A glutamate on a helix of the bacterial nucleoid-associated protein HMPREF9083_0280 marks the site that this nanobody faces. Around it lie more acidic residues, a methionine and a leucine, and a nearby strand that ends in a glycine loop.

Target sequence: MFGNKAQMQNMLKKAKKMQEEMQKMQDELRQKTVDVSVGGGAVSLSMSGDKLITSLKISKDAINPDDSEMLEDLITTAVNEASKKADEMIAQGMSKVTGGLGLPGGMF

Starting nanobody: EVQLVESGGGLVQAGGSLRLSCAASGSTVSNSGVGWYRQAPGKQRVVVASISKSGSIFYSNSVKGRFTISRDNAKNTVYLQMNSLKPEDTAVYYCWLLPEPGSQYWGQGTQVTVSS

Folding the sequences together gives this model.
């Protein structure tokens, strides 16, 4: 038991350091933003890594009071595209720390 | 893989007509938002006409009454009939497809040039 104690402590120290680096990277990525533009700039959106919309801009040319459906589709697409990009940013950033291991499905 | 291939562009005199076609593959036009956008030299790409996923049609004020957007679900193709063309309509015209949440697709563009 004592003969393996130093090896086990070194492994636990490395695992803890890796965990700390992963958390630090994740915190940094959550503050970074991704940008999307849908419909040639009809809807522009920025989203942080923690999935908060940090800006939303709608072109006046995209606003038609008699047809809200296309604007709804454009906004829905912008939010979903940004969410996908944010997930990819997190997964790519985290893969540099973990040596390329995949994260659970929402992080692909 | 979703691909959009535009055709039907070219040079036409003012007052003339052109019909643009956009053949889609890898996704269907029948349950998608579809549209035509254009980009004049030095300007931003702007919407010309669109059909929403539920079938509502939109035209920009500059083309209303002159252009008609349609789709043929059997041929998986979107059309833009352009009548009474003006020099101001000169632009690269892009097909646009919005088939699923989180994705949009563009064609490569087709040049339309309207001479006075």
């Amino acid at each position: 038991m004592f003969g393996n104690k130093a090896q086990m402590q070194n492994m636990l120290k490395k695992a803890k350091k890796m965990q700390e680096e992963m958390q630090k990277m994740q915190d940094e990525l959550r503050q970074k933003t991704v940008d999307v533009s849908v419909g040639g700039g009809a809807v522009s959106l920025s989203m942080s890594g923690d999935k908060l919309i940090t800006s939303l801009k709608i072109s006046k040319d995209a606003i038609n009071p008699d047809d809200s459906e296309m604007l709804e589709d454009l906004i829905t697409t912008a939010v979903n595209e940004a969410s996908k990009k944010a997930d990819e940013m997190i997964a790519q950033g985290m893969s540099k720390v973990t040596g390329g291991l995949g994260l659970p499905g929402g992080m692909f | 893989e979703v691909q959009l291939v535009e055709s039907g562009g070219g040079l036409v005199q003012a007052g003339g007509s052109l019909r643009l076609s956009c053949a889609a593959s890898g996704s269907t036009v029948s349950n998608s938002g579809v549209g035509w956008y254009r980009q004049a030299p030095g300007k931003q790409r702007v919407v010309v006409a669109s059909i929403s996923k539920s079938g509502s049609i939109f035209y920009s004020n500059s083309v209303k009454g002159r252009f008609t957007i349609s789709r043929d679900n059997a041929k998986n193709t979107v059309y833009l009939q352009m009548n009474s063309l003006k020099p101001e309509d000169t632009a690269v015209y892009y097909c646009w497809l919005l088939p699923e949440p989180g994705s949009q697709y563009w064609g490569q563009g087709t040049q339309v040039t309207v001479s006075s």

Residues are numbered sequentially along each chain, not by an antibody scheme. Nothing here is measured: the structures are predicted, and each effect on binding is a computed judgment of the modelled interface. All substitutions are in the nanobody, and each trial is compared with the parent sequence, the best design up to that point.

## Trial 1: Position 52

What does p.Ser52Asp do in CDR2?

Result: Predicted binding is weaker. Ser52 hydrogen-bonds to and rests against the target's Glu69, whereas the variant has no reliable placement. Aspartate probably repels the glutamate that a hydroxyl can bond to.

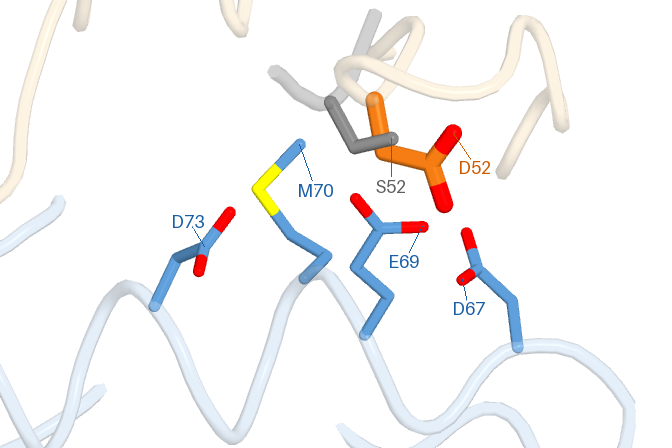
p.Ser52Asp near the target's Glu69, with the old side chain in gray, the new one in orange and target residues in blue. Each close-up shows one of several predicted models, with close polar atoms joined by dashes; the text follows the consensus of the predictions, so the two can differ.

## Trial 2: Positions 52 and 104

What happens with p.Ser52Asp + p.Gln104Asp?

Result: The pair is predicted to destabilize the complex. In the parent sequence, CDR3's Gln104 touches the target's Val38 and hydrogen-bonds to the backbone of Ser37 and Gly39. The variant's position is uncertain, and since Asp52 alone is unfavorable, this says little about Asp104.

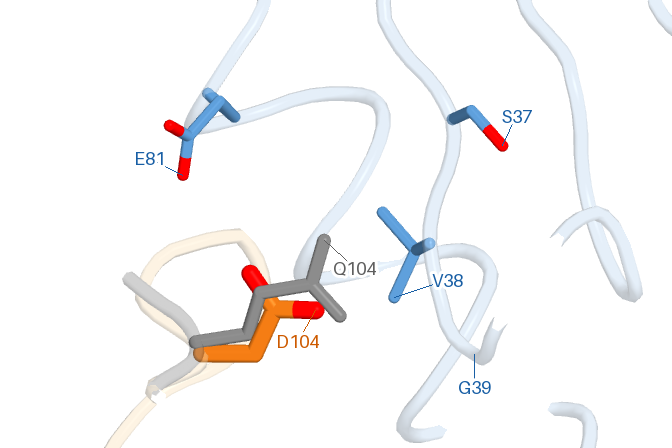
p.Gln104Asp, overlaid on the parent's pose, near the target's Ser37, Val38 and Gly39.

## Trial 3: Position 54

How does p.Ser54Tyr fare in CDR2?

Result: It weakens predicted binding. Ser54 hydrogen-bonds to the target's Glu69 through both backbone and side chain. No dependable complex emerges with tyrosine, whose hydroxyl probably sits too far out to take over.

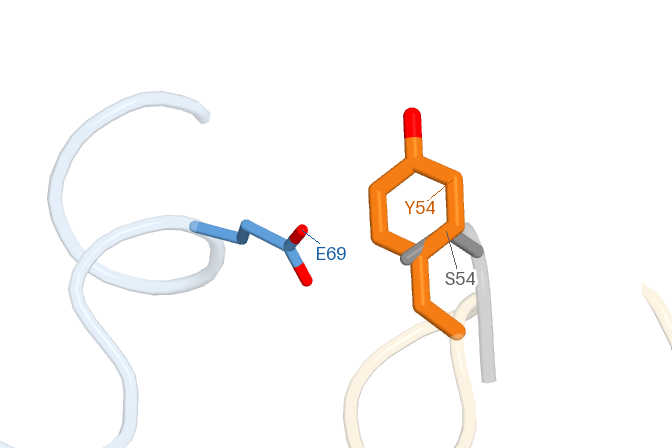
p.Ser54Tyr beside the target's Glu69.

## Trial 4: Position 96

What is the effect of p.Trp96Gln in CDR3?

Result: Predicted binding is weaker. Trp96 lies against the target's Met70 and Leu74, while the glutamine variant finds no convincing fit. A smaller, polar side chain likely covers this hydrophobic patch poorly.

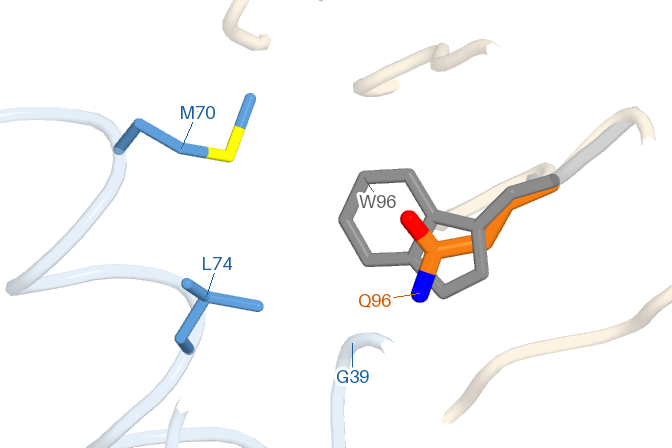
p.Trp96Gln, overlaid on the parent's pose, near the target's Gly39, Met70 and Leu74.

## Trial 5: Position 104

What does p.Gln104Asp do alone?

Result: Predicted binding is much stronger, and the variant becomes the parent sequence. Asp104 keeps the contact with the target's Val38 and the bond to the Gly39 backbone, but loses the bond to Ser37.

Elsewhere, the nanobody's Lys53 gains a backbone hydrogen bond to the target's Asp73, Ser56 meets Glu69, and Ser103 meets Glu81. The shorter side chain may let the whole nanobody sit more closely.

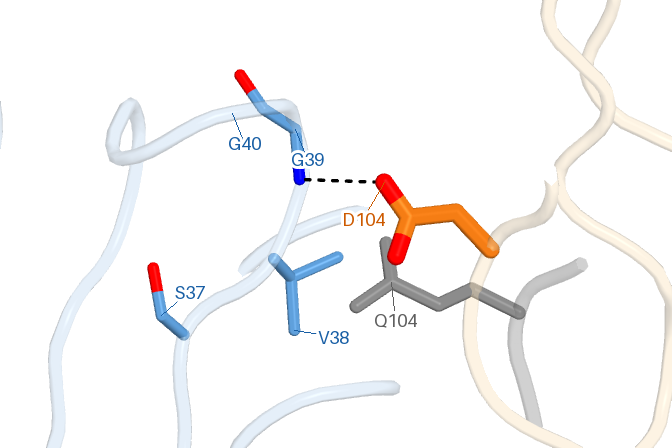
p.Gln104Asp beside the target's Ser37, Val38, Gly39 and Gly40.

## Trial 6: Positions 34 and 104

What follows from p.Val34Pro + p.Asp104Glu?

Result: Together they are predicted to destabilize the complex greatly. CDR1's Val34 grazes the target's Met70, while Pro34 makes no lasting contact. Glu104 keeps the contacts of Asp104. The nanobody's Tyr37 and Trp106 gain contacts with the target's Gly39 and Gly40, respectively, and Phe58 leaves Asp67.

These shifts hardly explain so large a loss. Proline may distort the backbone, but neither substitution is tested alone.

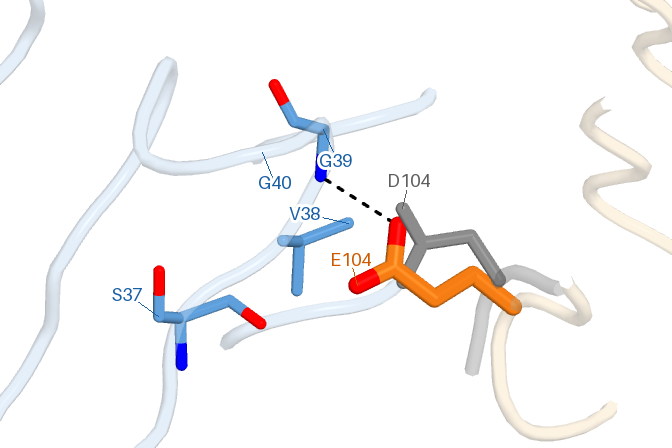
p.Asp104Glu beside the target's Val38 and Gly39.

## Trial 7: Positions 52 and 98

How does the complex respond to p.Ser52Asn + p.Leu98Phe?

Result: Predicted binding is far weaker, with no trustworthy pose. In the parent sequence, Ser52 bonds to the target's Glu69 and touches Met70, and CDR3's Leu98 lies against Asp73 and Thr77. Both replacements are larger, so either could crowd the helix.

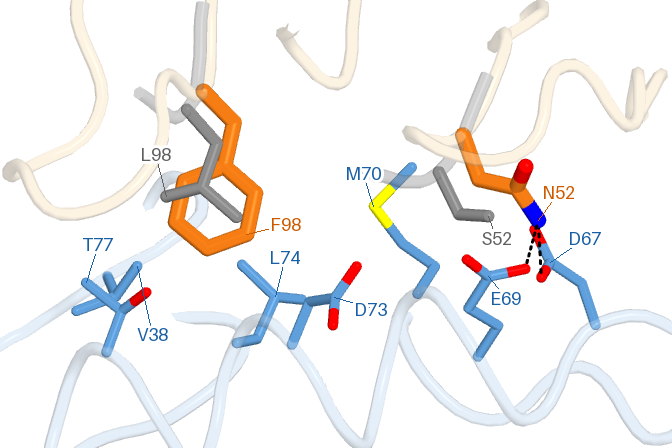
p.Ser52Asn + p.Leu98Phe near the target's Glu69, Met70, Asp73 and Thr77.

## Trial 8: Positions 96 and 103

What does p.Trp96Met + p.Ser103Gly do to CDR3's interface?

Result: The pair sharply weakens predicted binding and leaves the docking unresolved. The parent's Trp96 spans the target's Gly39, Met70 and Leu74, and Ser103 touches Glu81. Methionine lacks the broad ring and glycine may loosen the loop, but their effects cannot be separated.

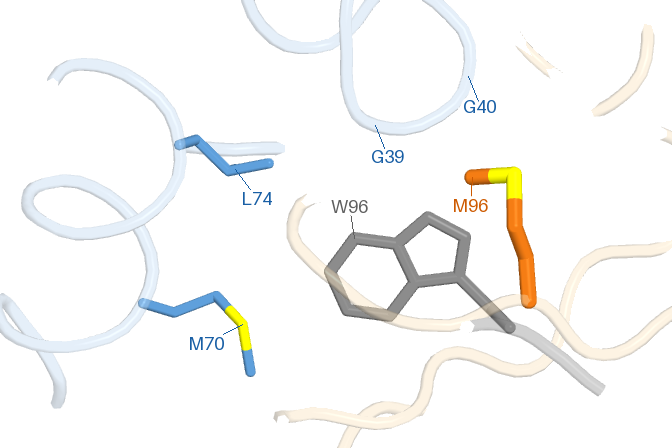
p.Trp96Met near the target's Gly39, Met70 and Leu74.

## Trial 9: Positions 56 and 103

What comes of p.Ser56Tyr + p.Ser103Pro?

Result: The pair is predicted to stabilize the complex, and both are carried forward. Where CDR2's Ser56 touches the target's Glu69, Tyr56 reaches a loop, lying against Asp66 and Asp67 and hydrogen-bonding to Asn64. Pro103 keeps the contact with the target's Glu81.

The nanobody's framework Tyr37 now touches the target's Gly39 and bonds to its backbone, and Ser54 gains a backbone bond to Glu69. Ser52 loses its packing against Glu69, and Lys53 its packing and backbone bond with Asp73. Tyrosine's reach and proline's rigidity could each contribute.

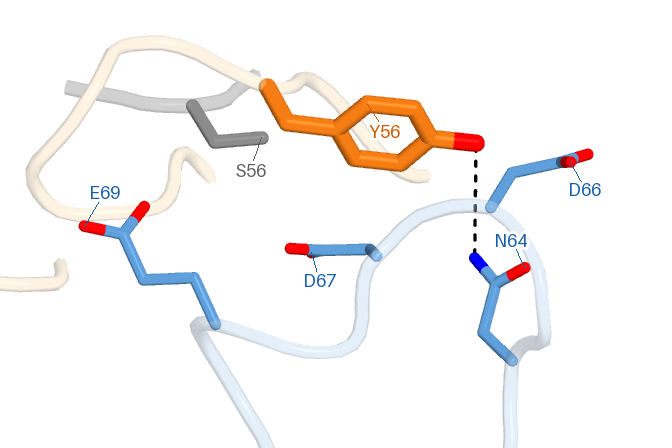
p.Ser56Tyr near the target's Asn64, Asp66, Asp67 and Glu69.

## Trial 10: Position 56

How does p.Tyr56Arg fare against this acidic surface?

Result: Predicted binding is weaker. Arg56 forms a salt bridge with the target's Glu69 but gives up tyrosine's loop contacts. The nanobody's Lys53 regains its packing and backbone bond with the target's Asp73, and Phe58 meets Asn64. However, Tyr37 leaves Gly39, and Ser54 loses its backbone bond to Glu69. Covering the loop seems worth more than an extra charge pair.

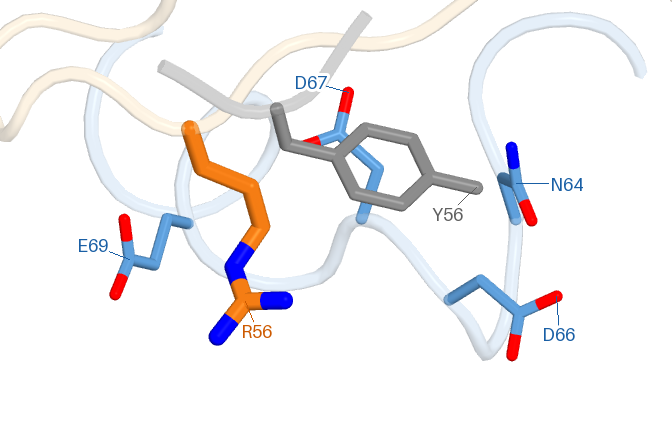
p.Tyr56Arg near the target's Asn64, Asp66, Asp67 and Glu69.

## Trial 11: Position 98

What happens with p.Leu98His?

Result: It is predicted to destabilize the complex severely. Leu98 nestles against the target's Asp73, Leu74 and Thr77, whereas the histidine variant cannot be placed reliably. A flat, polar ring probably suits this spot less than a branched aliphatic chain.

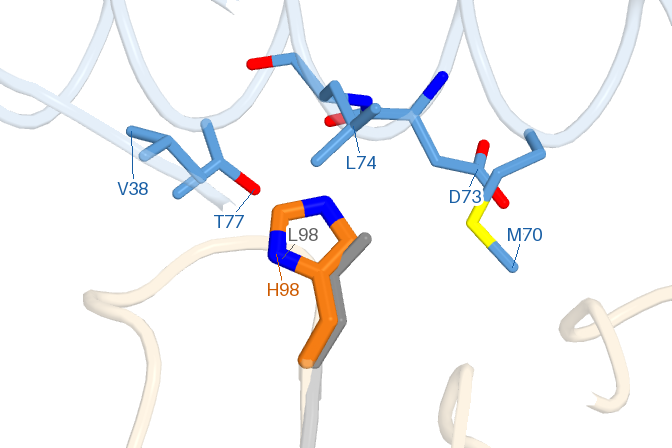
p.Leu98His, overlaid on the parent's pose, near the target's Asp73, Leu74 and Thr77.

## Trial 12: Positions 56 and 98

What is the effect of p.Tyr56Ser + p.Leu98Asp?

Result: Predicted binding is much weaker, and no clear arrangement emerges. Serine removes the ring that reaches the target's Asn64 to Asp67 loop, while aspartate would replace leucine's nonpolar contact with a negative charge beside the target's Asp73. Either could be responsible.

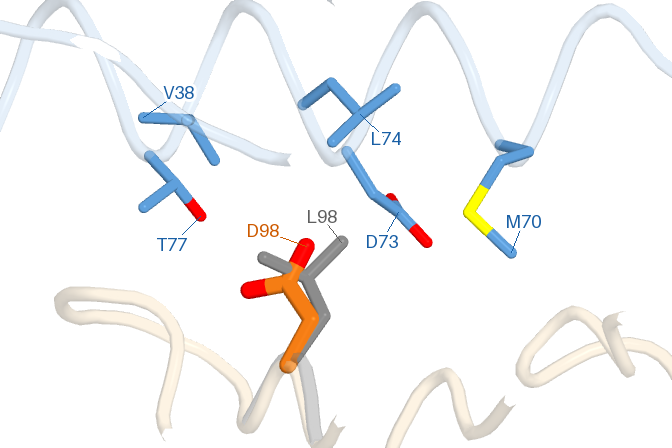
p.Leu98Asp, overlaid on the parent's pose, near the target's Asp73, Leu74 and Thr77.

## Trial 13: Position 100

What does p.Glu100Tyr do in CDR3?

Result: Predicted binding is essentially unchanged, and the parent sequence stays. Glu100 sits against the target's Asp73 despite their like charges; Tyr100 only brushes Thr76 and Asn80. Relief from repulsion may be offset by lost contact.

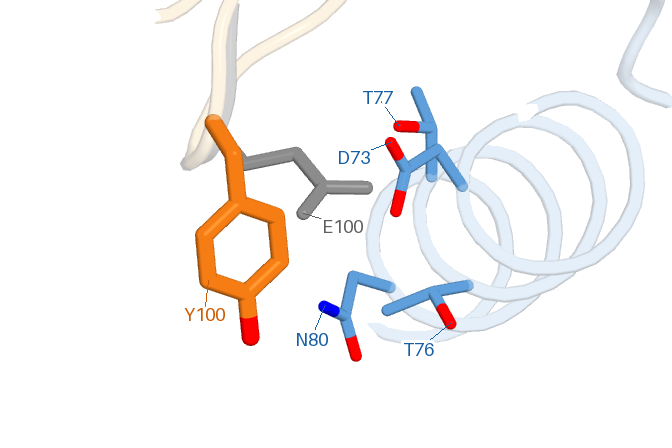
p.Glu100Tyr near the target's Asp73, Thr76, Thr77 and Asn80.

## Trial 14: Positions 52 and 56

How does p.Ser52Asp + p.Tyr56Asn fare?

Result: The combination greatly weakens predicted binding. Asp52 still touches the target's Met70, but loses serine's bond to Glu69 and brings a negative charge close to Asp67 and Glu69. Asn56 only skims those acids, without tyrosine's hold on the loop. Repulsion fits trial 1, though both substitutions may cost something.

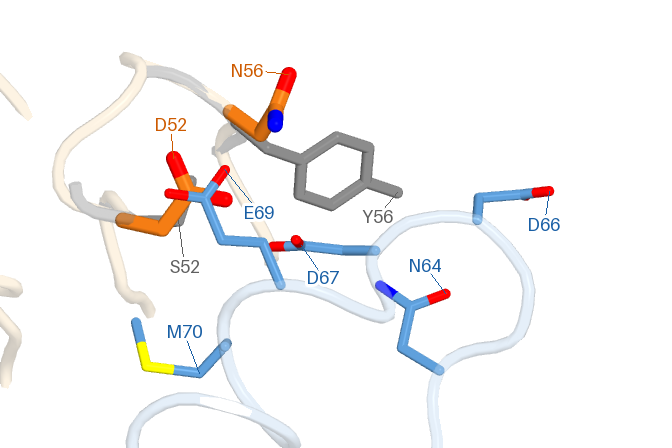
p.Ser52Asp + p.Tyr56Asn near the target's Asn64, Asp66, Asp67, Glu69 and Met70.

## Trial 15: Position 54

What does p.Ser54Tyr do in the current parent sequence?

Result: Predicted binding is far weaker. As in trial 3, tyrosine replaces a serine bonded to the target's Glu69, and the pose becomes uncertain. Losses in both backgrounds suggest that this position needs a small hydrogen-bond donor.

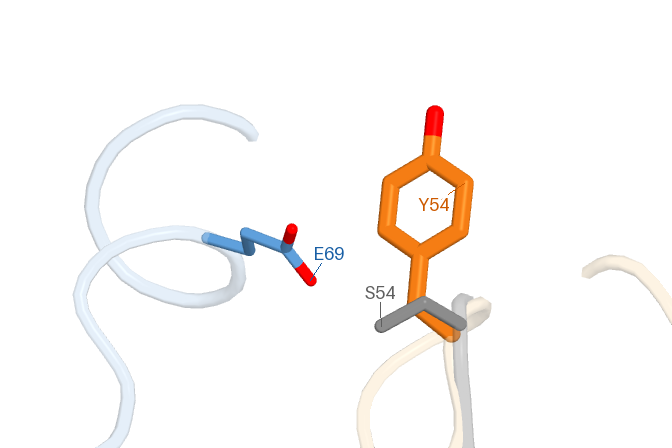
p.Ser54Tyr next to the target's Glu69.

## Trial 16: Position 50

What follows from p.Ser50Ile in CDR2?

Result: A large destabilization of the complex is predicted. Serine and isoleucine both make only glancing contact with the target's Met70, so the contacts do not explain the loss.

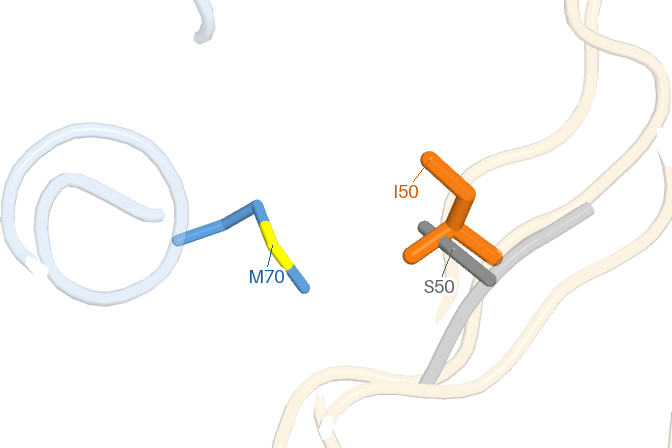
p.Ser50Ile near the target's Met70.

## Trial 17: Position 53

How does p.Lys53Leu affect the complex?

Result: Predicted binding is much weaker, with no credible placement. CDR2's Lys53 forms a salt bridge with the target's Asp73. Leucine cannot, and probably leaves a nonpolar group facing an acidic surface.

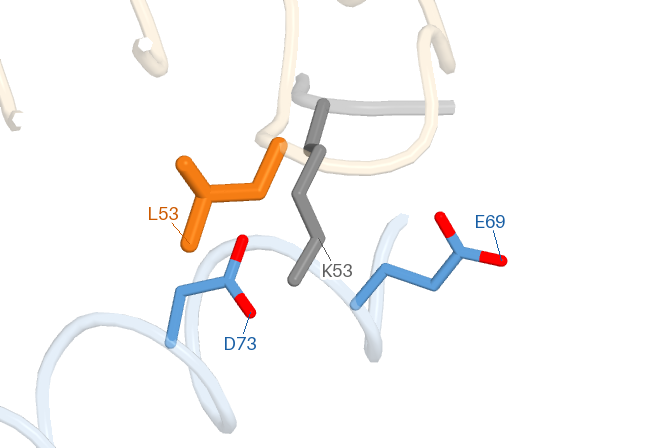
p.Lys53Leu near the target's Glu69 and Asp73.

## Trial 18: Position 50

What happens with p.Ser50Asn?

Result: Predicted binding is about the same, so Ser50 is retained. Asn50 meets the target's Met70 more fully than serine does, without evident benefit. Given trial 16, the position may tolerate polar side chains better than a branched hydrophobic one.

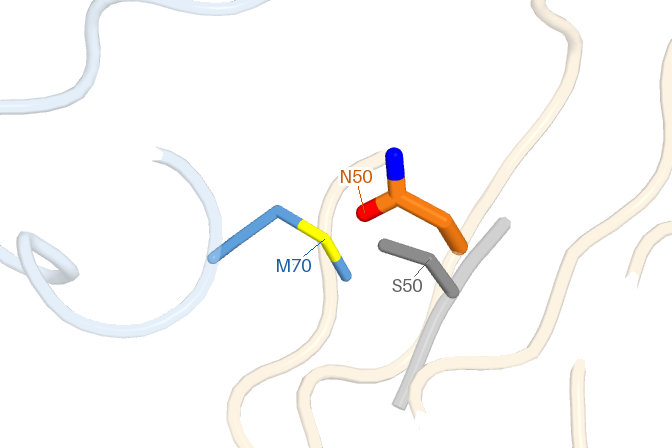
p.Ser50Asn near the target's Met70.

## Trial 19: Position 100

What does p.Glu100Gln do?

Result: It is predicted to stabilize the complex and is kept. Gln100 stays against the target's Asp73, sheds the like charge, and hydrogen-bonds to the Asp73 backbone and to Thr77. Tyrosine also removes the charge but brings no gain, so the amide's fit and bonding probably matter too.

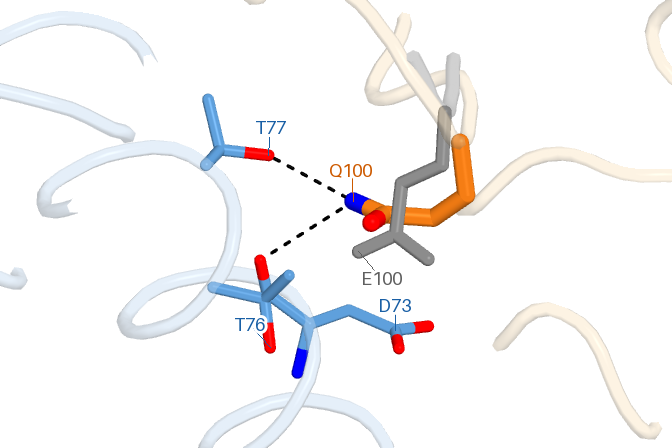
p.Glu100Gln near the target's Asp73, Thr76 and Thr77.

## The resulting design

The best design overall carries p.Ser56Tyr + p.Glu100Gln + p.Ser103Pro + p.Gln104Asp. Its predicted binding is much stronger than the starting nanobody's, and its interface is modelled with confidence.

Final nanobody: EVQLVESGGGLVQAGGSLRLSCAASGSTVSNSGVGWYRQAPGKQRVVVASISKSGYIFYSNSVKGRFTISRDNAKNTVYLQMNSLKPEDTAVYYCWLLPQPGPDYWGQGTQVTVSS

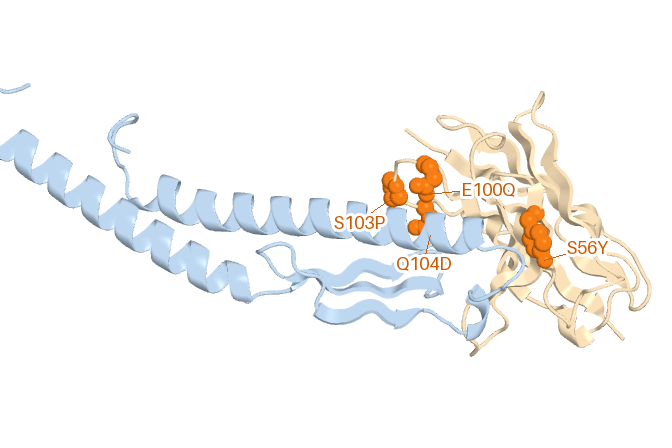
The whole final complex, with the target in pale blue, the nanobody in pale orange and the side chains that differ from the start as orange spheres.

## What this target wants

In CDR2, the predictions favor small hydroxyl side chains at 52 and 54 to bond to the target's Glu69, a positive charge at 53 to pair with Asp73, and tyrosine at 56 to cover Asp66 and Asp67.

In CDR3, they favor tryptophan at 96 and leucine at 98 over the target's Met70, Leu74 and Thr77, and a neutral amide at 100 for Asp73 and Thr77. Aspartate at 104 suits the target's Val38 and Gly39, with the nanobody's framework Tyr37 and Trp106 also meeting the glycine loop. Proline at 103 fits beside the target's Glu81, though its own contribution is untested.

The predictions argue against acidic side chains facing the target's Glu69 or Asp73, bulk at 54, polar replacements at 96 or 98, leucine at 53 and isoleucine at 50. Even on this acidic surface, they prefer tyrosine's broad contact at 56 to arginine's salt bridge.